Scientist: The target is a thioredoxin family protein from an unclassified Anaeromyxobacter. Its sequence is: LPALGALAAAPAPTASGPALVELVSRSCPICRSMEPVVAEAERGCPGAHVRRRLVEEPEGAALARRHAVRGVPTFLVLDGAGRELRRLVGAQPVDALTDALQLATGRICDARPVKGREPARGG

The starting nanobody, numbered sequentially like the target, is: QVQLQESGGGLVQAGGSLRLSCAASGSTDGIYRIGWYRQAPGKQRELVAVIDGGVILYADSVKGRFTISRDNAKNTVYLQMDSLRPEDTAVYYCNAKSLGPVFSEYWGQGTQVTVSS

Co-folded model of the target and the binder:
């Protein structure tokens, strides 16, 4: 992939393990509204991160084409081979993102919501 | 909508076993994640085991002792709990999440598990 202004030459397909990727665009109010929600999910799952990619940039565009992403934000859970395990389209609650991070990392995150709110006591 | 009904709780001695069942009914086609939480008195609810899109995850505290499984023909998820310890005493809740136009979460009523020493 020739890339104008890219920091590195076109890399080989990466085997960088499972990931949660958020595809966003520069002019996306819903994407901006998701920033604090993503941050909360990351705080609830230490060591796990959402990889944000702009669809206007080469890597984000390639992911959007490869996965047929038609709108933003779109969250993709990818395995180590880059295959799609889960897709979340549009605004998402923190719980859905936490579940996605668990799927991406293969582990249950610590259940400690940052805002002090806990899930209902059952049923 | 989805209804979840737990069963199988009870009183058991330490070292013993119980099998919890969670029968799901209603509009179950969209469920992508189903599993078990537990809450001991005075403690926060914690995720114990989950099946998510065919991936099984366990909390560290139960790995090697608990096994989650699913019988698709019966729309039922099981939690086989072996080598039970007093600290496993809790109300166990079945939980399911579905994706659709709206993210939805469903809970059962809970079933008490009490492990005596």
């Amino acid at each position: 992939l020739p890339a104008l202004g890219a920091l590195a030459a076109a890399p080989a397909p990466t085997a960088s393990g499972p990931a949660l990727v958020e595809l966003v665009s520069r002019s996306c109010p819903i994407c901006r509204s998701m920033e604090p929600v993503v941050a909360e999910a990351e705080r609830g799952c230490p060591g796990a991160h959402v990889r944000r990619r702009l669809v206007e940039e080469p890597e984000g565009a390639a992911l959007a084409r490869r996965h047929a992403v038609r709108g933003v934000p779109t969250f993709l859970v990818l395995d180590g081979a880059g295959r799609e395990l889960r897709r979340l389209v549009g605004a998402q609650p923190v719980d859905a993102l936490t579940d996605a991070l668990q799927l991406a990392t293969g582990r249950i995150c610590d259940a400690r919501p940052v805002k002090g709110r806990e899930p209902a006591r059952g049923g | 909508q989805v209804q979840l009904q737990e069963s199988g709780g009870g009183l058991v001695q330490a070292g013993g076993s119980l099998r919890l069942s969670c029968a799901a009914s209603g509009s179950t086609d969209g469920i992508y994640r189903i599993g078990w939480y537990r809450q001991a008195p005075g403690k926060q609810r914690e995720l114990v085991a989950v099946i998510d899109g065919g991936v099984i995850l366990y909390a560290d505290s139960v790995k090697g002792r608990f096994t989650i499984s699913r019988d698709n023909a019966k729309n039922t998820v099981y939690l086989q709990m072996d080598s039970l310890r007093p600290e496993d005493t809790a109300v166990y809740y079945c939980n399911a999440k579905s994706l659709g136009p709206v993210f939805s979460e469903y809970w059962g009523q809970g079933t008490q598990v009490t492990v005596s020493s």

Colleague: Every structure here is computed, and every verdict on binding comes from a predicted interface score rather than a measurement.

Scientist: What do Y32Q, Y58W, A59Y and F103L do to the nanobody?

Colleague: They are far inferior by the score, with no reliable placement on the target. Originally, Y32 in CDR1 rests against target R86 and hydrogen-bonds to target D99, while F103 in CDR3 covers target P93 and A96. Y58 and A59 in CDR2 only graze target I108. Losing two aromatic rings may matter, but the substitutions cannot be separated.

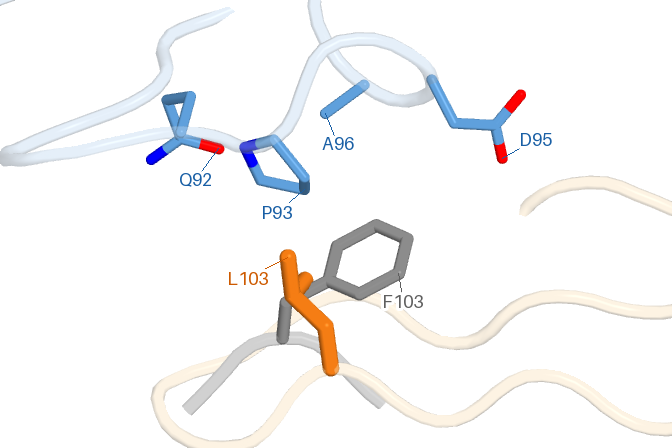
F103L near target Q92, P93, D95 and A96, with the old side chain gray, the new one orange and target residues blue. Each close-up shows one of several predicted models, with close polar atoms joined by dashes; only those that persist from model to model count as bonds in the text.

Scientist: And L57N, Y58V, L99R and F103M?

Colleague: By the score, this set is far inferior, and its docking is uncertain. L57 in CDR2 normally lies against target Q102, G106 and I108, a patch that may suit polar asparagine poorly. L99R in CDR3 also puts a positive charge where leucine brushed target R86.

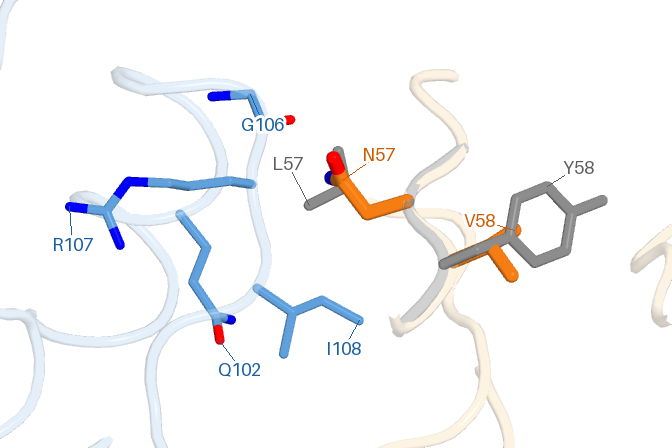
L57N and Y58V laid onto the earlier pose, near target Q102, G106, R107 and I108.

Scientist: What about G53D alone?

Colleague: It is inferior by the score. The CDR2 glycine hardly reaches target R86, whereas aspartate forms a salt bridge with it, and the binder's F103 gains contact with target D95. Those gains don't explain the decline. The start remains the working design.

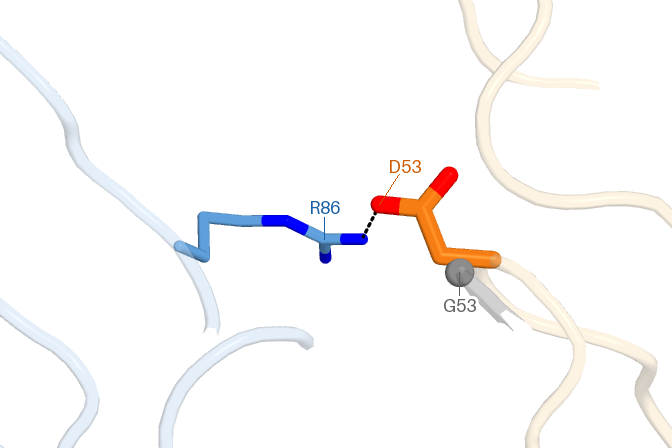
G53D beside target R86.

Scientist: How do D52N, G53T, L57Q and F103H fare?

Colleague: They come out far inferior by the score, and the complex is unresolved. D52 in CDR2 had a salt bridge with target R86 and leaned on target L103. Asparagine lacks the charge for that bridge, while binder positions 57 and 103 both become more polar. Any of these could contribute.

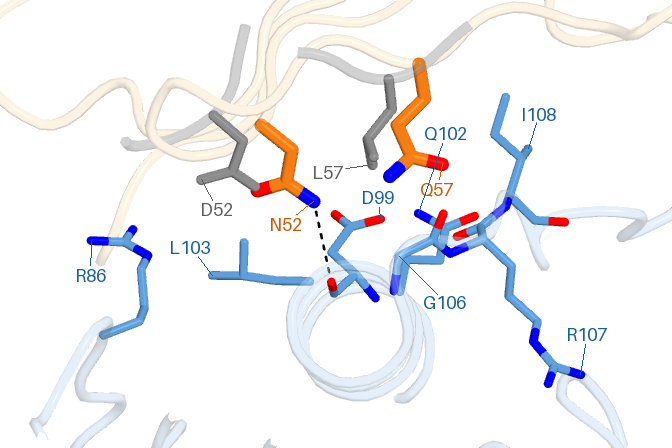
L57Q and D52N near target R86, Q102, L103 and I108.

Scientist: Suppose we take Y32L, R33S, V55T and L57T.

Colleague: The score rates that far inferior, with no dependable binding mode. Serine cannot reproduce the salt bridge from R33 in CDR1 to target D99. The threonines put hydroxyls where V55 met target L103 and L57 met target I108, plausibly spoiling hydrophobic contact.

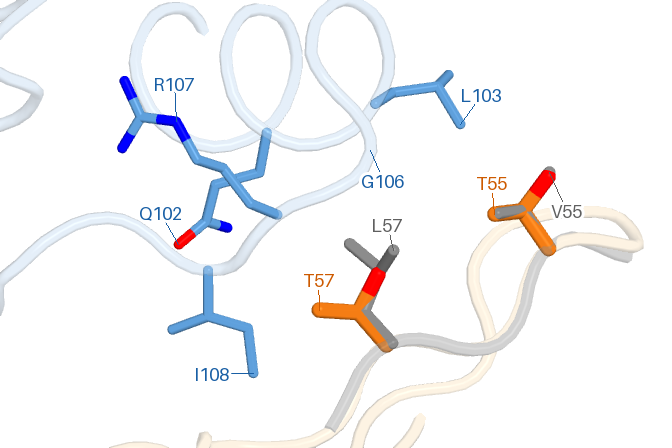
L57T and V55T laid onto the earlier pose, near target Q102, L103, G106 and I108.

Scientist: Next come Y32T, R33F, D52T and G53R.

Colleague: That round is far inferior by the score, and no convincing complex emerges. It removes the charges that paired with target D99 and R86, and adds an arginine near target R86. I infer a poor electrostatic match.

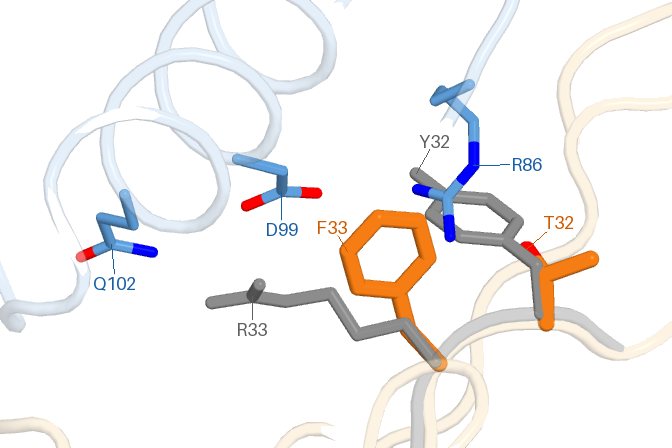
R33F and Y32T laid onto the earlier pose, near target R86, D99 and Q102.

Scientist: What happens with G30N, Y32R, V55I and F103Y?

Colleague: This combination is superior by the score and becomes the working design. Y103 keeps the ring against target P93 and A96, extends to target D95, and hydrogen-bonds to target D99, as its new hydroxyl allows. The larger I55 reaches target L85 as well as L103. In CDR1, position 30 has no lasting contact before or after, and R32 gives up the tyrosine's contacts. The added contacts may outweigh that loss, but no substitution can take sole credit.

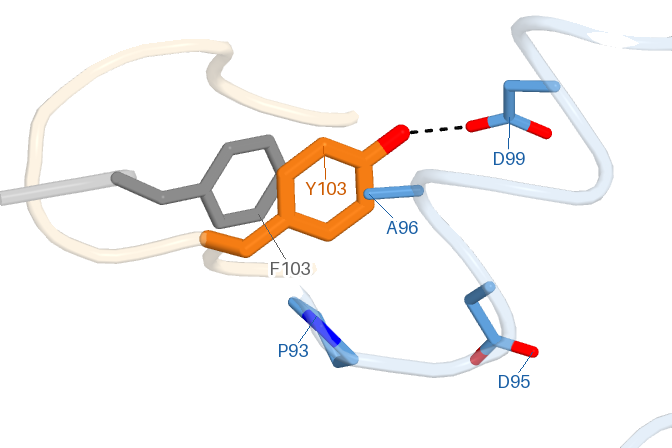
F103Y beside target P93, D95, A96 and D99.

Scientist: How does G53D do on this background?

Colleague: It is about level with the working design by the score, so it is not kept. Aspartate again bridges to target R86, and the binder's framework W107 gains contact with target P119. Since the binder's D52 already pairs with that arginine, a second acid may add little.

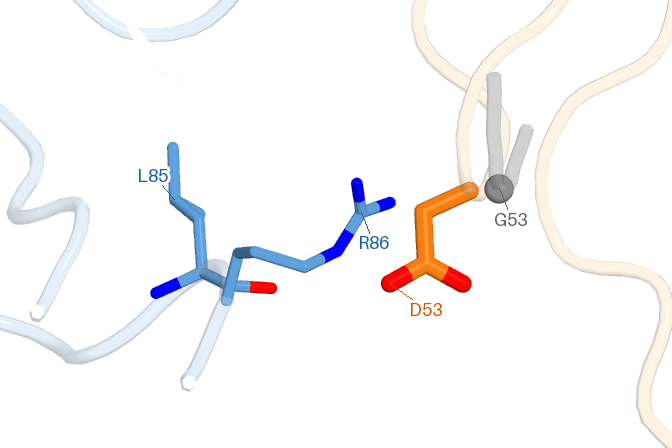
G53D near target L85 and R86.

Scientist: And L99A?

Colleague: The score is essentially unchanged, and leucine stays. In the working design it rests against target R86, which the short alanine no longer steadily reaches. The binder shifts, and its D52 gains a backbone hydrogen bond with target R86, possibly compensating.

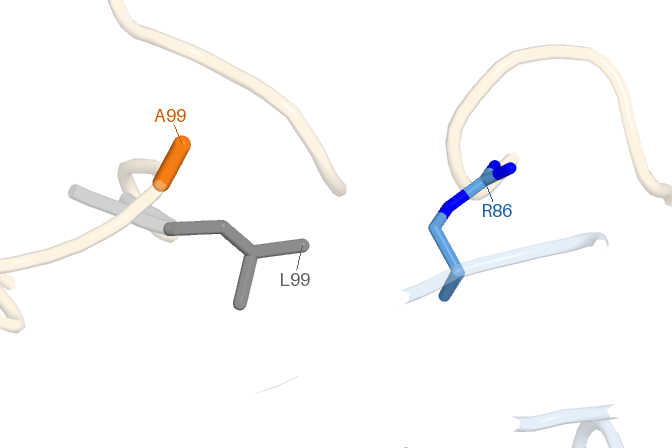
L99A beside target R86.

Scientist: What of R33K, G53W, I55M and Y58I?

Colleague: Together they are far inferior by the score, leaving the binder's position in doubt. Lysine keeps the charge facing target D99 but lacks arginine's broad hydrogen-bonding group. Tryptophan could crowd target R86, and methionine reshapes the contact with target L85 and L103. The cause remains open.

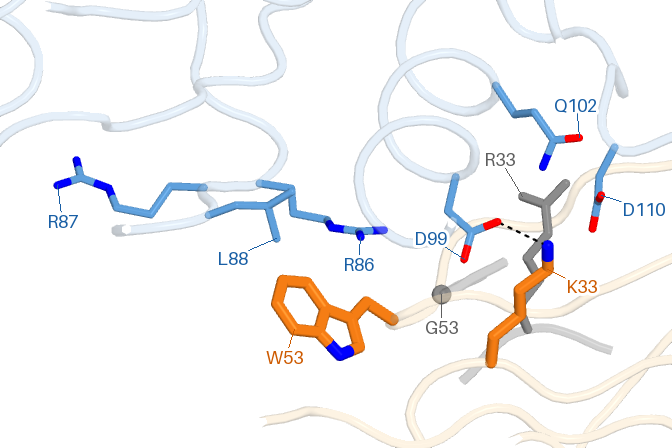
R33K and G53W near target R86, L88, D99 and Q102.

Scientist: Consider I55L, K97S, L99T and E105M.

Colleague: By the score, that variant is far inferior. The binder moves, and the salt bridge from K97 in CDR3 to target D99 gives way to a faint serine contact. L55 keeps target L103 but loses L85, and T99 still meets target R86. M105, also in CDR3, lies against target D95, where glutamate had faced a like charge. The lost bridge is a plausible cause, though it is not isolated.

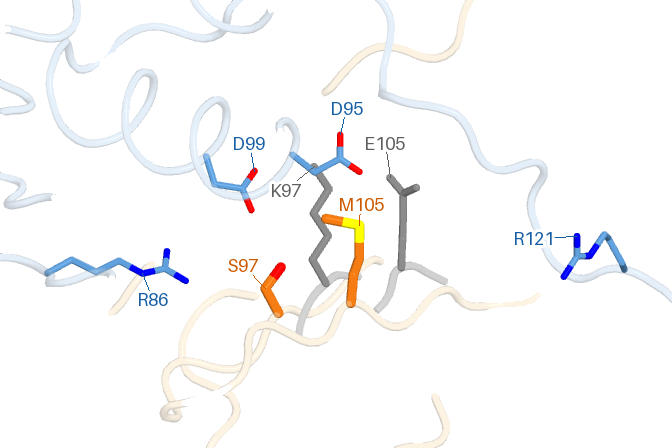
E105M and K97S near target R86, D95, D99 and R121.

Scientist: Where do A59V, K97Y, L99D and E105H land?

Colleague: They are far inferior by the score, without a trustworthy arrangement. Tyrosine cannot supply lysine's charge to target D99, and aspartate replaces the leucine against target R86. Like the previous round, this hints that K97 matters.

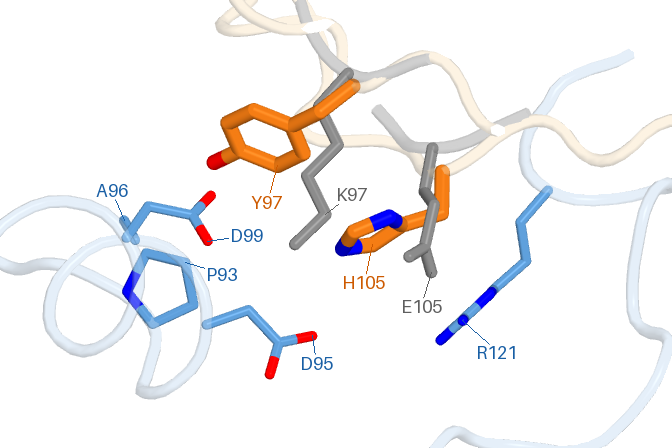
E105H and K97Y laid onto the earlier pose, near target D95, A96, D99 and R121.

Scientist: How about D52Y, G53D, Y103D and Y106Q?

Colleague: The score makes them far inferior, and the docking is unreliable. Moving the acid from binder position 52 to 53 might preserve a bridge to target R86. However, Y103D swaps a well-seated ring for a negative charge near target D95 and D99, which could repel it. Y106 in CDR3 had only skimmed target G123.

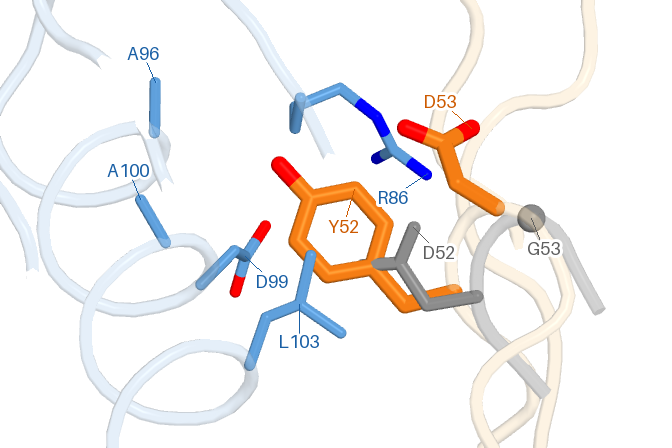
D52Y and G53D laid onto the earlier pose, near target R86, D99 and L103.

Scientist: What does L57N do by itself?

Colleague: It is far inferior by the score, and the model cannot settle on a placement. Leucine sits among target Q102, L103, G106 and I108. Asparagine is similar in size but polar, so this site appears to need a hydrophobic side chain. That could also account for the second round.

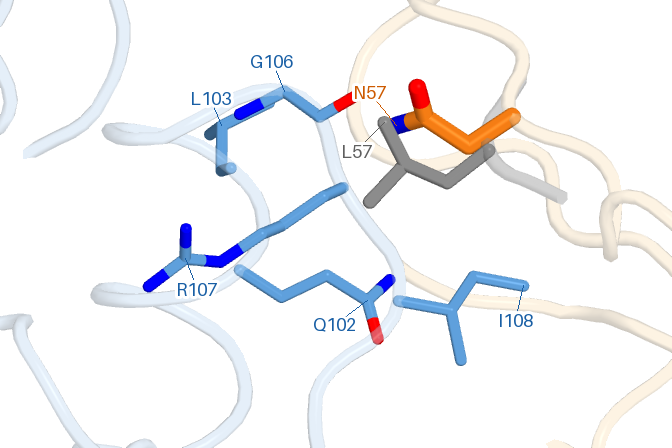
L57N among target Q102, L103, G106 and I108.

Scientist: And E105S?

Colleague: That is superior by the score and joins the working design. Glutamate sat close to the similarly charged target D95. Serine makes no persistent contact, while the binder's W107 picks up target P119. Relief of repulsion is the likely benefit. Methionine and histidine also removed the charge in earlier rounds, but losing K97 alongside may have masked any gain.

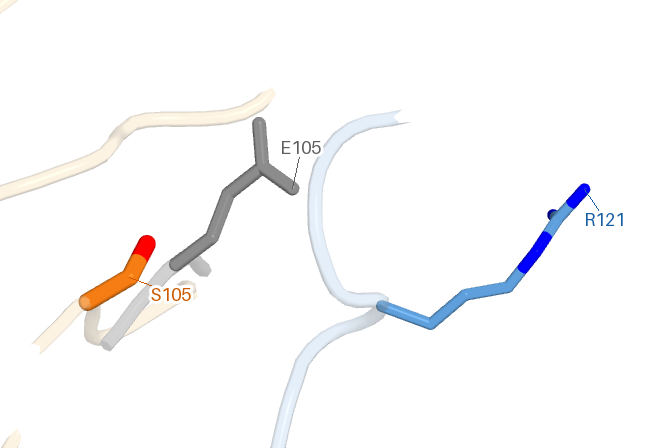
E105S, drawn with target R121.

Scientist: What is the result for L57R?

Colleague: It proves far inferior by the score, with no credible docked structure. A long, charged side chain replaces leucine against target Q102, G106 and I108. As with asparagine, the inference is that this patch favors a nonpolar partner.

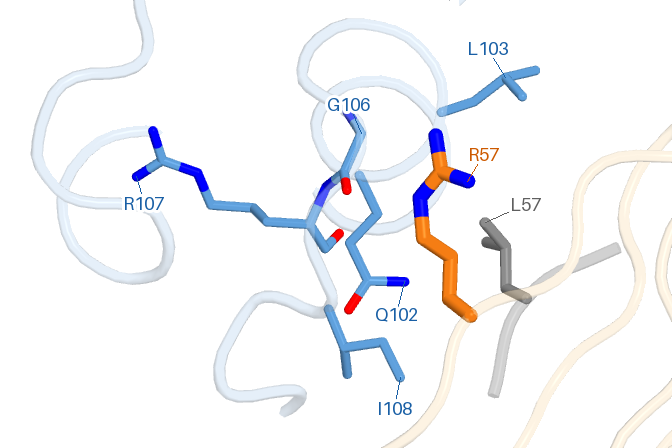
L57R near target Q102, G106, R107 and I108.

Scientist: Then what about L57K, S98A, L99Q and S105E?

Colleague: The set is far inferior by the score, and its orientation is uncertain. It puts a charge on the target's I108 patch, alters the contact with target R86, and restores the glutamate that lay near target D95. S98 in CDR3 had no regular contact. The single substitutions make binder positions 57 and 105 the main suspects.

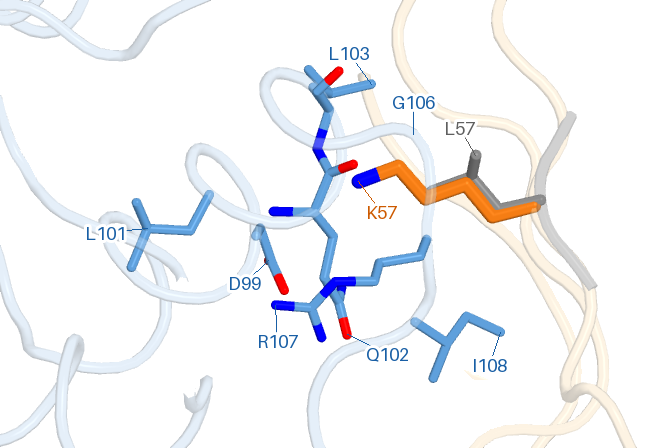
L57K laid onto the earlier pose, near target Q102, L103, G106 and I108.

Scientist: And R32Y, D52R, S98K and S104G?

Colleague: These are far inferior by the score, again without a well-defined complex. D52R turns the salt bridge with target R86 into a likely repulsion. R32 only grazed that arginine, and neither CDR3 serine held a stable contact, although changing them could alter the loop's shape.

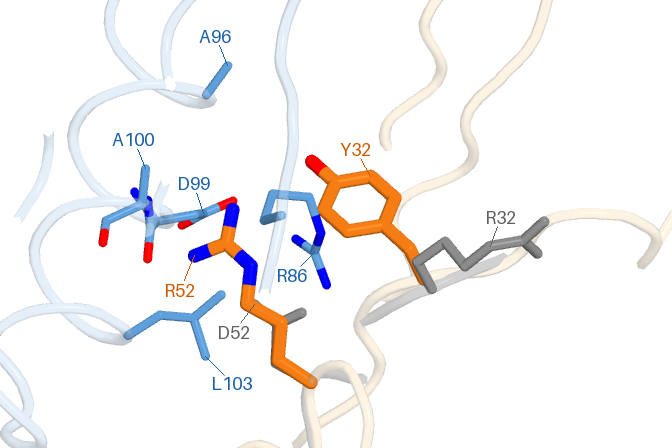
D52R and R32Y laid onto the earlier pose, near target R86, D99 and L103.

Scientist: Which design is best overall?

Colleague: The one carrying G30N, Y32R, V55I, F103Y and E105S. It is far superior to the start by the score, with a confidently predicted interface. Its sequence is: QVQLQESGGGLVQAGGSLRLSCAASGSTDNIRRIGWYRQAPGKQRELVAVIDGGIILYADSVKGRFTISRDNAKNTVYLQMDSLRPEDTAVYYCNAKSLGPVYSSYWGQGTQVTVSS

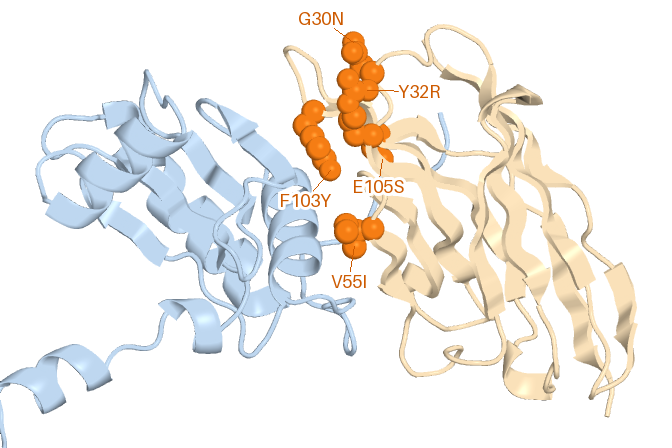
The final complex, with the target pale blue, the binder pale orange and side chains that differ from the start as orange spheres.

Scientist: So what does this target want from a binder?

Colleague: The predictions favor matched charges beside hydrophobic contacts. The binder's R33 and K97 supply positive partners for the target's helical D99, and its D52 supplies an acid for target R86 on a strand. Its Y103 offers a ring to target P93, D95 and A96, plus a hydrogen bond to D99. Its nonpolar I55 meets target L103, while L57 covers target Q102, G106 and I108. Framework L47 adds contact with target I108, and framework R45 and W107 meet target P119.

The clearest evidence, from single substitutions, favors keeping leucine at binder position 57 and a small neutral residue at 105, while 99 tolerates alanine. Support for the other positions comes from modelled contacts and combined substitutions. The predictions argue against polar or charged residues at 57, an acid near target D95, and giving up the existing salt bridges, and they show no benefit from an extra acid at 53.